# Side-chain swaps in a minibinder against phospholipase A2 inhibitor NAI

A tryptophan on one of the target's strands is the landmark of this site, and the binder's third helix rests against it. The target is phospholipase A2 inhibitor NAI from Notechis ater, and the binder has 66 residues in three helices. All structures and binding effects described here are computed predictions, not measurements.

Target sequence: LECEICIGLGLECNTWTKTCDANQDTCVTFQTEVIRAPVSLSLISKSCGTSDTCHLNYVETSPHNELTVKTKRTCCTGEECKTLPPPVLGHKVNPPNGLQCPGCLGLSSKECTEHLVSCRGSENQCLSIIGKEFGLFFRALSYKGCATESLCTLFEKRFWNVLEDVEVDFKCTPALPKSSQ

Starting binder: LSKKLIFFLRILVFFHNPDFAKQAGQAVFEEEEDSDDQSEDAKNRRKLLKQVKKVGKILYKFIFHN

In silico complex, binder last:
């Protein structure tokens, strides 16, 4: 299988073709909007992938009340990749859904100061990814926030491949109603 | 060099595309093994890593800075 490979800002990127590994049976396109209303940043990437995640078309996560990340992903093979329109996301943030999670972003576990985040749309999980620092010059990202179940499933299937030289604690747990306290 | 690229790939895992981040991570490893390779594939690998650095830096600033 041959797929286009690229990453870029906006809705297009300069591509070239790569032969996929034998276990990769689809091409994937990711379109992401990172939203700090009223501004946003659009990203697109294309790569080889595996079809076991093709049903995870939409993921969303919010680590702050003022920061939401929305991603749409599509799979294709062969000639259909040439005619497939890019996924379209809006710049709008989905409305709060009554659930809440702790949220934080940090460059290490020591920098991850929690605050309460109102979950939005279909975000029904509290995602936690805590990296452990080791070595003198190594930094790990730490993340907590609301997330869709689809994002939790995607990370369970994909997360370890890039971070294999860093020990992380990964958890998703159901988000709780704000008034349950 | 490769530490910065790995950091940007981790940002891409969290905020964009873990499948792409895996392929770009392999490209970082291949570049470290043979930085003198002048094949067409190696040239395309270097173009990809340049795209990752550019996009990763902008995404990092957008997320962690105003």
């Amino acid at each position: 299988l041959e797929c286009e490979i690229c990453i870029g800002l906006g809705l297009e990127c300069n591509t070239w073709t790569k032969t996929c590994d034998a276990n990769q049976d689809t091409c994937v396109t990711f379109q992401t909007e990172v939203i700090r209303a009223p501004v946003s940043l659009s990203l697109i990437s294309k790569s080889c992938g595996t079809s076991d995640t093709c049903h995870l078309n939409y993921v969303e996560t919010s680590p702050h009340n003022e920061l939401t990340v929305k991603t749409k992903r599509t799979c294709c093979t062969g000639e259909e990749c040439k005619t497939l329109p890019p996924p379209v996301l809006g710049h709008k943030v989905n409305p709060p859904n009554g659930l809440q999670c702790p949220g934080c972003l940090g460059l290490s576990s020591k920098e991850c100061t929690e605050h309460l985040v109102s979950c939005r749309g279909s975000e029904n999980q509290c995602l936690s990814i805590i990296g452990k620092e080791f070595g003198l010059f190594f930094r790990a990202l730490s993340y907590k926030g609301c997330a869709t179940e689809s994002l939790c499933t995607l990370f369970e299937k994909r997360f370890w491949n890039v971070l294999e030289d860093v020990e992380v604690d990964f958890k998703c747990t159901p988000a709780l109603p704000k008034s349950s306290q | 060099l490769s530490k910065k690229l790995i950091f940007f790939l981790r940002i891409l895992v969290f905020f964009h595309n873990p499948d792409f981040a895996k392929q770009a991570g392999q490209a970082v490893f291949e570049e470290e093994e043979d930085s003198d390779d002048q094949s067409e594939d190696a040239k395309n690998r270097r173009k990809l890593l340049k795209q990752v650095k550019k996009v990763g830096k902008i995404l990092y600033k957008f997320i962690f800075h105003n």

Each mutant is built on the running best, initially the starting binder, and compared with it. Swaps always refer to binder residues.

## The helices against the target's strands

What does I11F+V55I do in the first and third helices?

Prediction: The pair is predicted to strengthen binding. Binder I11 lies against target L141, whereas F11 meets target T32, V34 and V69. Binder I55 keeps valine's contacts with target I7, G8 and L9 and also reaches L43. Larger nonpolar side chains probably cover these strands more fully, though neither swap can be credited alone. Both are carried forward.

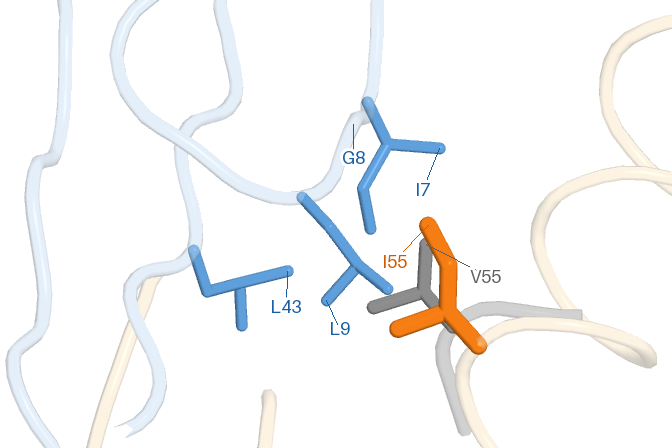
V55I beside target I7, G8, L9 and L43, with the old side chain gray, the new one orange and target residues blue. In every panel, a dashed line is a polar contact in that particular model; the text goes by what most predictions agree on, which may be fewer bonds.

How does N44W+I58M, in the third helix, compare?

Prediction: It is about level by the score, so the running best stands. Binder W44 touches target W16, as asparagine does, and the larger ring finds no further partner. Binder M58 keeps target L9 but loses L41.

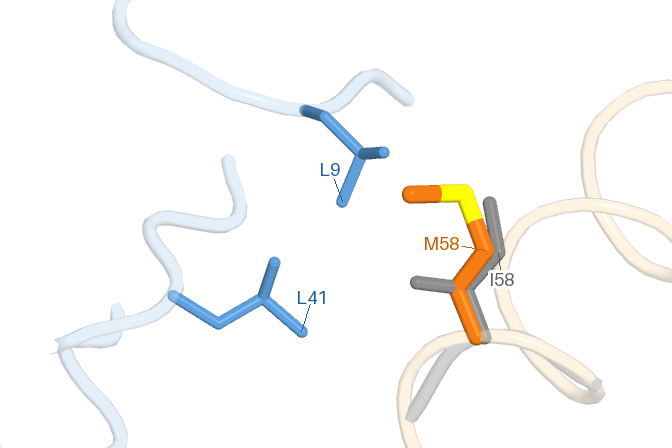
I58M with target L9 and L41.

## The end of the first helix and its loop

What follows from N17V+I55Y?

Prediction: This mutant is far inferior by the score and is dropped. In the binder's loop, N17 hydrogen-bonds to target S45 and S47. Valine still touches target F30, but its side chain cannot make those bonds. In the third helix, binder Y55 retains target I7, G8 and L9 while losing L43. The missing bonds, the bulk of tyrosine or both could be responsible.

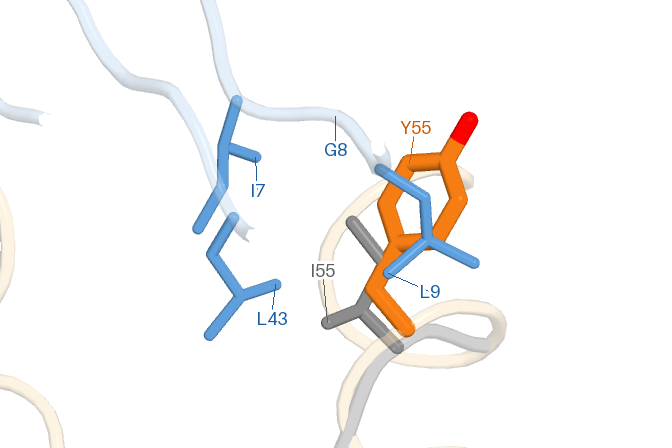
I55Y with target I7, G8, L9 and L43.

What about H16D+D19F, on either side of the loop?

Prediction: These swaps are predicted to weaken binding and are not kept. Binder H16 sits among target F30, Q31, L43 and I44 and hydrogen-bonds to T32 and S45. In a shifted pose, D16 lacks those bonds and meets target F30, L154 and F159, oily surroundings for a charge. Binder F19 trades aspartate's salt bridge to target R158 for contact with I5 and S47. Either change may contribute.

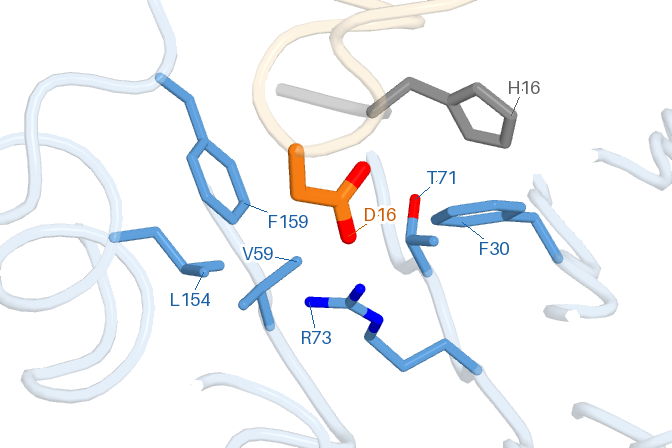
H16D with target F30, L154 and F159, the old binder superimposed on the new pose.

How does the binder respond to N17R+I63E?

Prediction: Binding is predicted to weaken sharply, and the running best is unchanged. Binder R17 preserves the contact with target F30 and the bonds to S45 and S47. In the third helix, binder E63 keeps a backbone hydrogen bond to target R36 but moves from V34 to L67. The pose shifts, and binder F11 loses target T32 and V69. Local contacts explain little of so large a drop, though a long arginine or a charge beside nonpolar residues may be hard to accommodate.

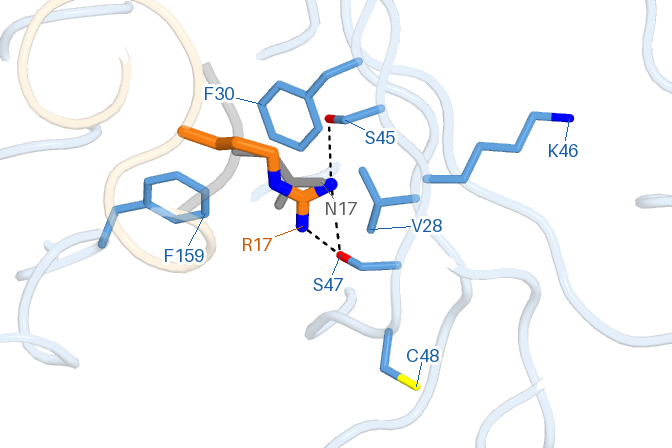
N17R with target F30, S45 and S47.

What does H16F do by itself?

Prediction: It is inferior by the score and is set aside. Binder F16 touches target I7 and T32, but histidine's hydrogen bonds to target T32 and S45 disappear and the binder settles differently. An aromatic ring alone seems insufficient. Histidine probably suits this spot by combining a ring with hydrogen-bonding nitrogens, which neither phenylalanine nor aspartate offers.

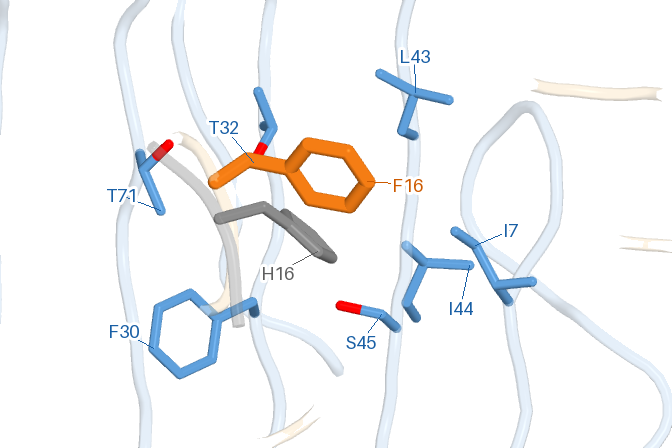
H16F with target I7, F30, T32 and S45.

## The second helix and its neighbors

What is the effect of F20Q, early in the second helix?

Prediction: This swap is predicted to strengthen binding and joins the running best. Binder F20 rests on target C6, I7, S45 and S47. Glutamine instead hydrogen-bonds to target S45 and to the backbone of C6 and K46. A slimmer side chain plausibly fits this partly polar surface better, although the gain could come from removing the ring as much as from adding bonds.

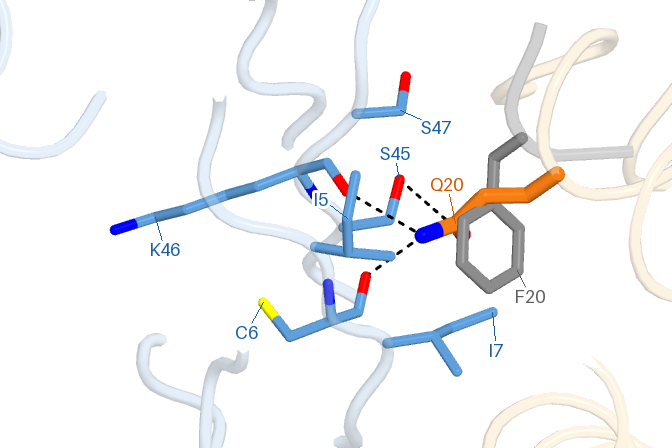
F20Q with target C6, I7, S45, K46 and S47.

Does K22G, in the same helix, make a difference?

Prediction: Predicted binding is essentially unchanged, and lysine stays. Binder K22 leans on target L163, while glycine only grazes target W160 and V162. Since the whole side chain can go, its contact probably matters little.

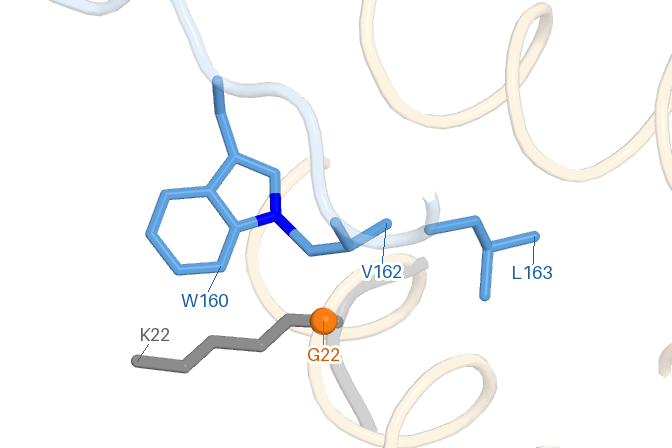
K22G with target W160, V162 and L163.

Where does N17Y+Q20D stand?

Prediction: By the score it is far inferior, and it is discarded. As the pose shifts, binder Y17 leaves target S45 and S47 to bond with the backbone of R158 and F159. The shorter binder D20 loses glutamine's hydrogen bonds and only brushes target K46 and S47. Releasing neighboring attachments to one strand is a likely cause, but their shares cannot be separated.

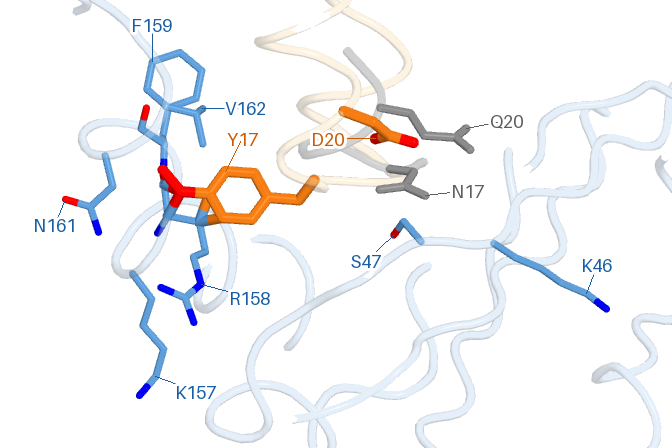
N17Y+Q20D with target K46, S47, R158, F159 and V162.

## The target's loops and the flanking contacts

What happens with V13F+G25I, in the first and second helices?

Prediction: The mutant is superior by the score and becomes the running best. Binder F13 keeps valine's contact with target F138 and exchanges W160 for E164. Binder I25 rests against target F137, which glycine hardly reaches, and binder I6 and R10 also gain contacts with that residue. Fuller cover of the loop's phenylalanines may explain the pair's advantage.

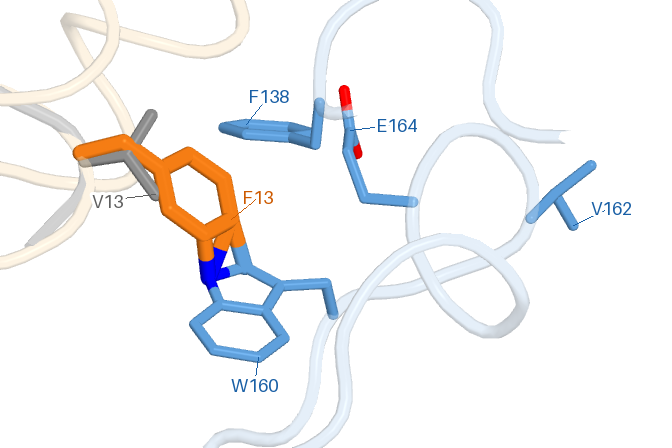
V13F with target F138, W160 and E164.

How does F13E+Q51F fare?

Prediction: The combination is predicted to weaken binding, so neither swap is retained. Binder E13 gives up target F138 and E164 for contact with V162 and a hydrogen bond to its backbone. Binder position 51, in the third helix, only skims target I7 with either side chain. Lost aromatic packing and a new charge near target E164 are plausible causes, though F13E is not tested alone.

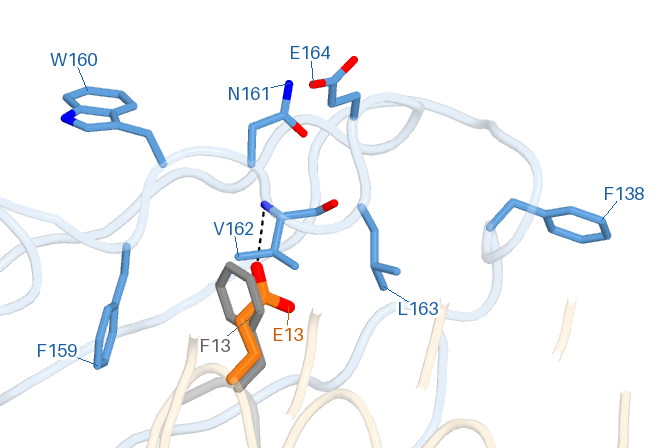
F13E with target F138, V162 and E164.

What comes of D41R+L59M in the third helix?

Prediction: The result is roughly a tie by the score, leaving the running best in place. Binder D41 scarcely meets target K18, and arginine finds no lasting partner. Binder M59 keeps leucine's contacts with target V34 and L41 and adds L43, suggesting that either nonpolar side chain serves.

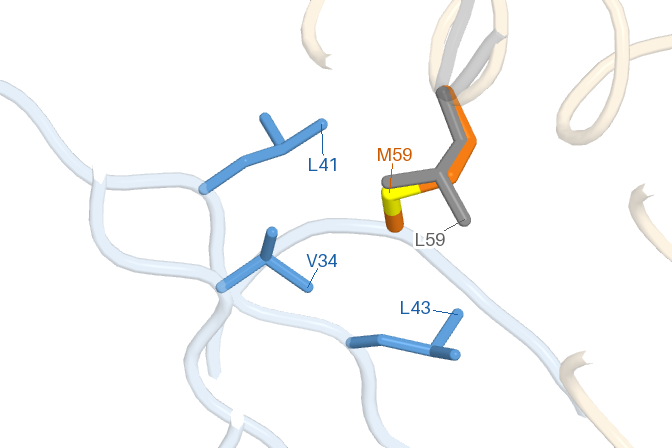
L59M with target V34, L41 and L43.

## Around the target's serine-bearing strand

What does D19Y+K22L change in the second helix?

Prediction: Modelled binding stays about the same, and the swaps are not adopted. Binder D19 has only glancing contacts in the running best, whereas tyrosine lies against target V28, F30 and G49 and hydrogen-bonds to T50 and R158. Binder position 22 remains marginal. Binder Q20 loses its bond to target S45, which may offset the gains, but the contacts do not clearly explain the tie.

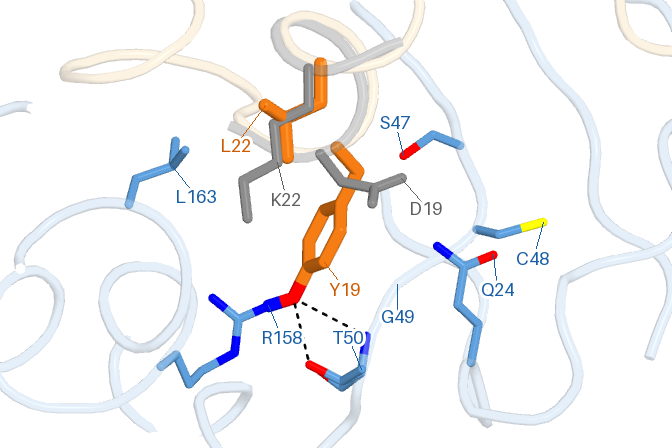
D19Y+K22L with target G49, T50, R158 and L163.

How does Q20I+I55V compare?

Prediction: It is comparable by the score, so the running best holds. Binder I20 loses glutamine's hydrogen bonds and makes only faint contact, while binder V55 keeps target G8 and L9 but loses I7 and L43. These losses bring no clear penalty, which suggests that neither the bonds nor isoleucine's extra reach is essential.

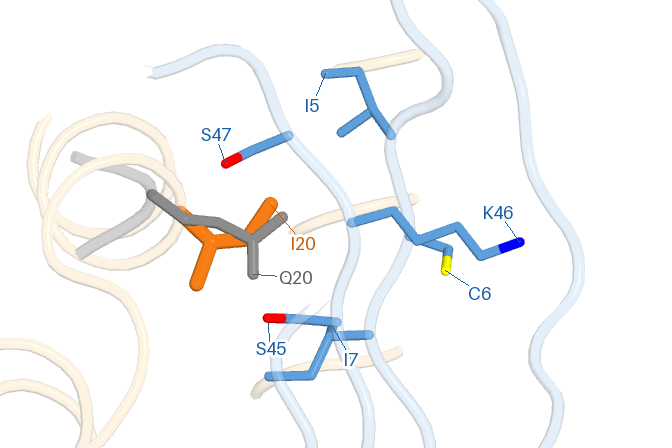
Q20I with target C6, I7, S45 and K46.

## The interface as a whole

The best design overall carries I11F+V13F+F20Q+G25I+V55I. It is far superior to the start by the score, and its interface is predicted with confidence.

Final binder: LSKKLIFFLRFLFFFHNPDQAKQAIQAVFEEEEDSDDQSEDAKNRRKLLKQVKKIGKILYKFIFHN

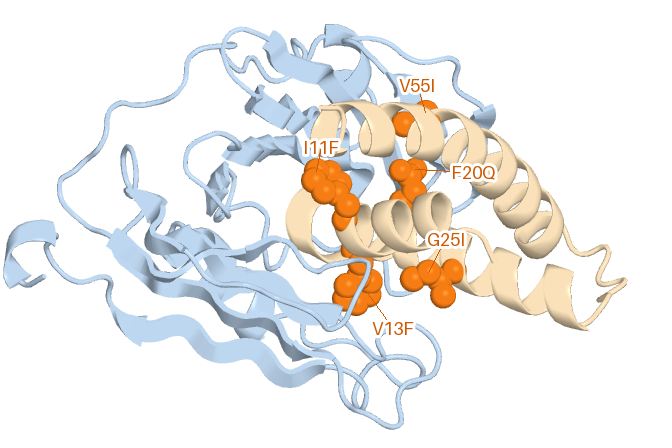
The final complex, with the target pale blue, the binder pale orange and side chains that differ from the start as orange spheres.

What does this target want from a binder?

The predictions favor a polar center with nonpolar packing around it. At the center, binder H16 bonds to target T32 and S45, and binder N17 to target S45 and S47. Glutamine is favored over phenylalanine at binder position 20, although isoleucine is tolerated alongside I55V.

Around that center, the predictions favor binder F11 with I55 against the strands, and binder F13 with I25 against target F137 and F138. Binder F7, R10, F14, F15 and F62 also carry much of the modelled interface, though no swap tests them. Binder positions 22, 41, 44, 58 and 59 appear more permissive.

The predictions argue against replacing binder H16. Every mutant that replaces binder N17 also fares far worse, always with a second swap present. Tyrosine at binder position 55 and acidic side chains at 13, 20 or 63 deserve caution on the same paired evidence.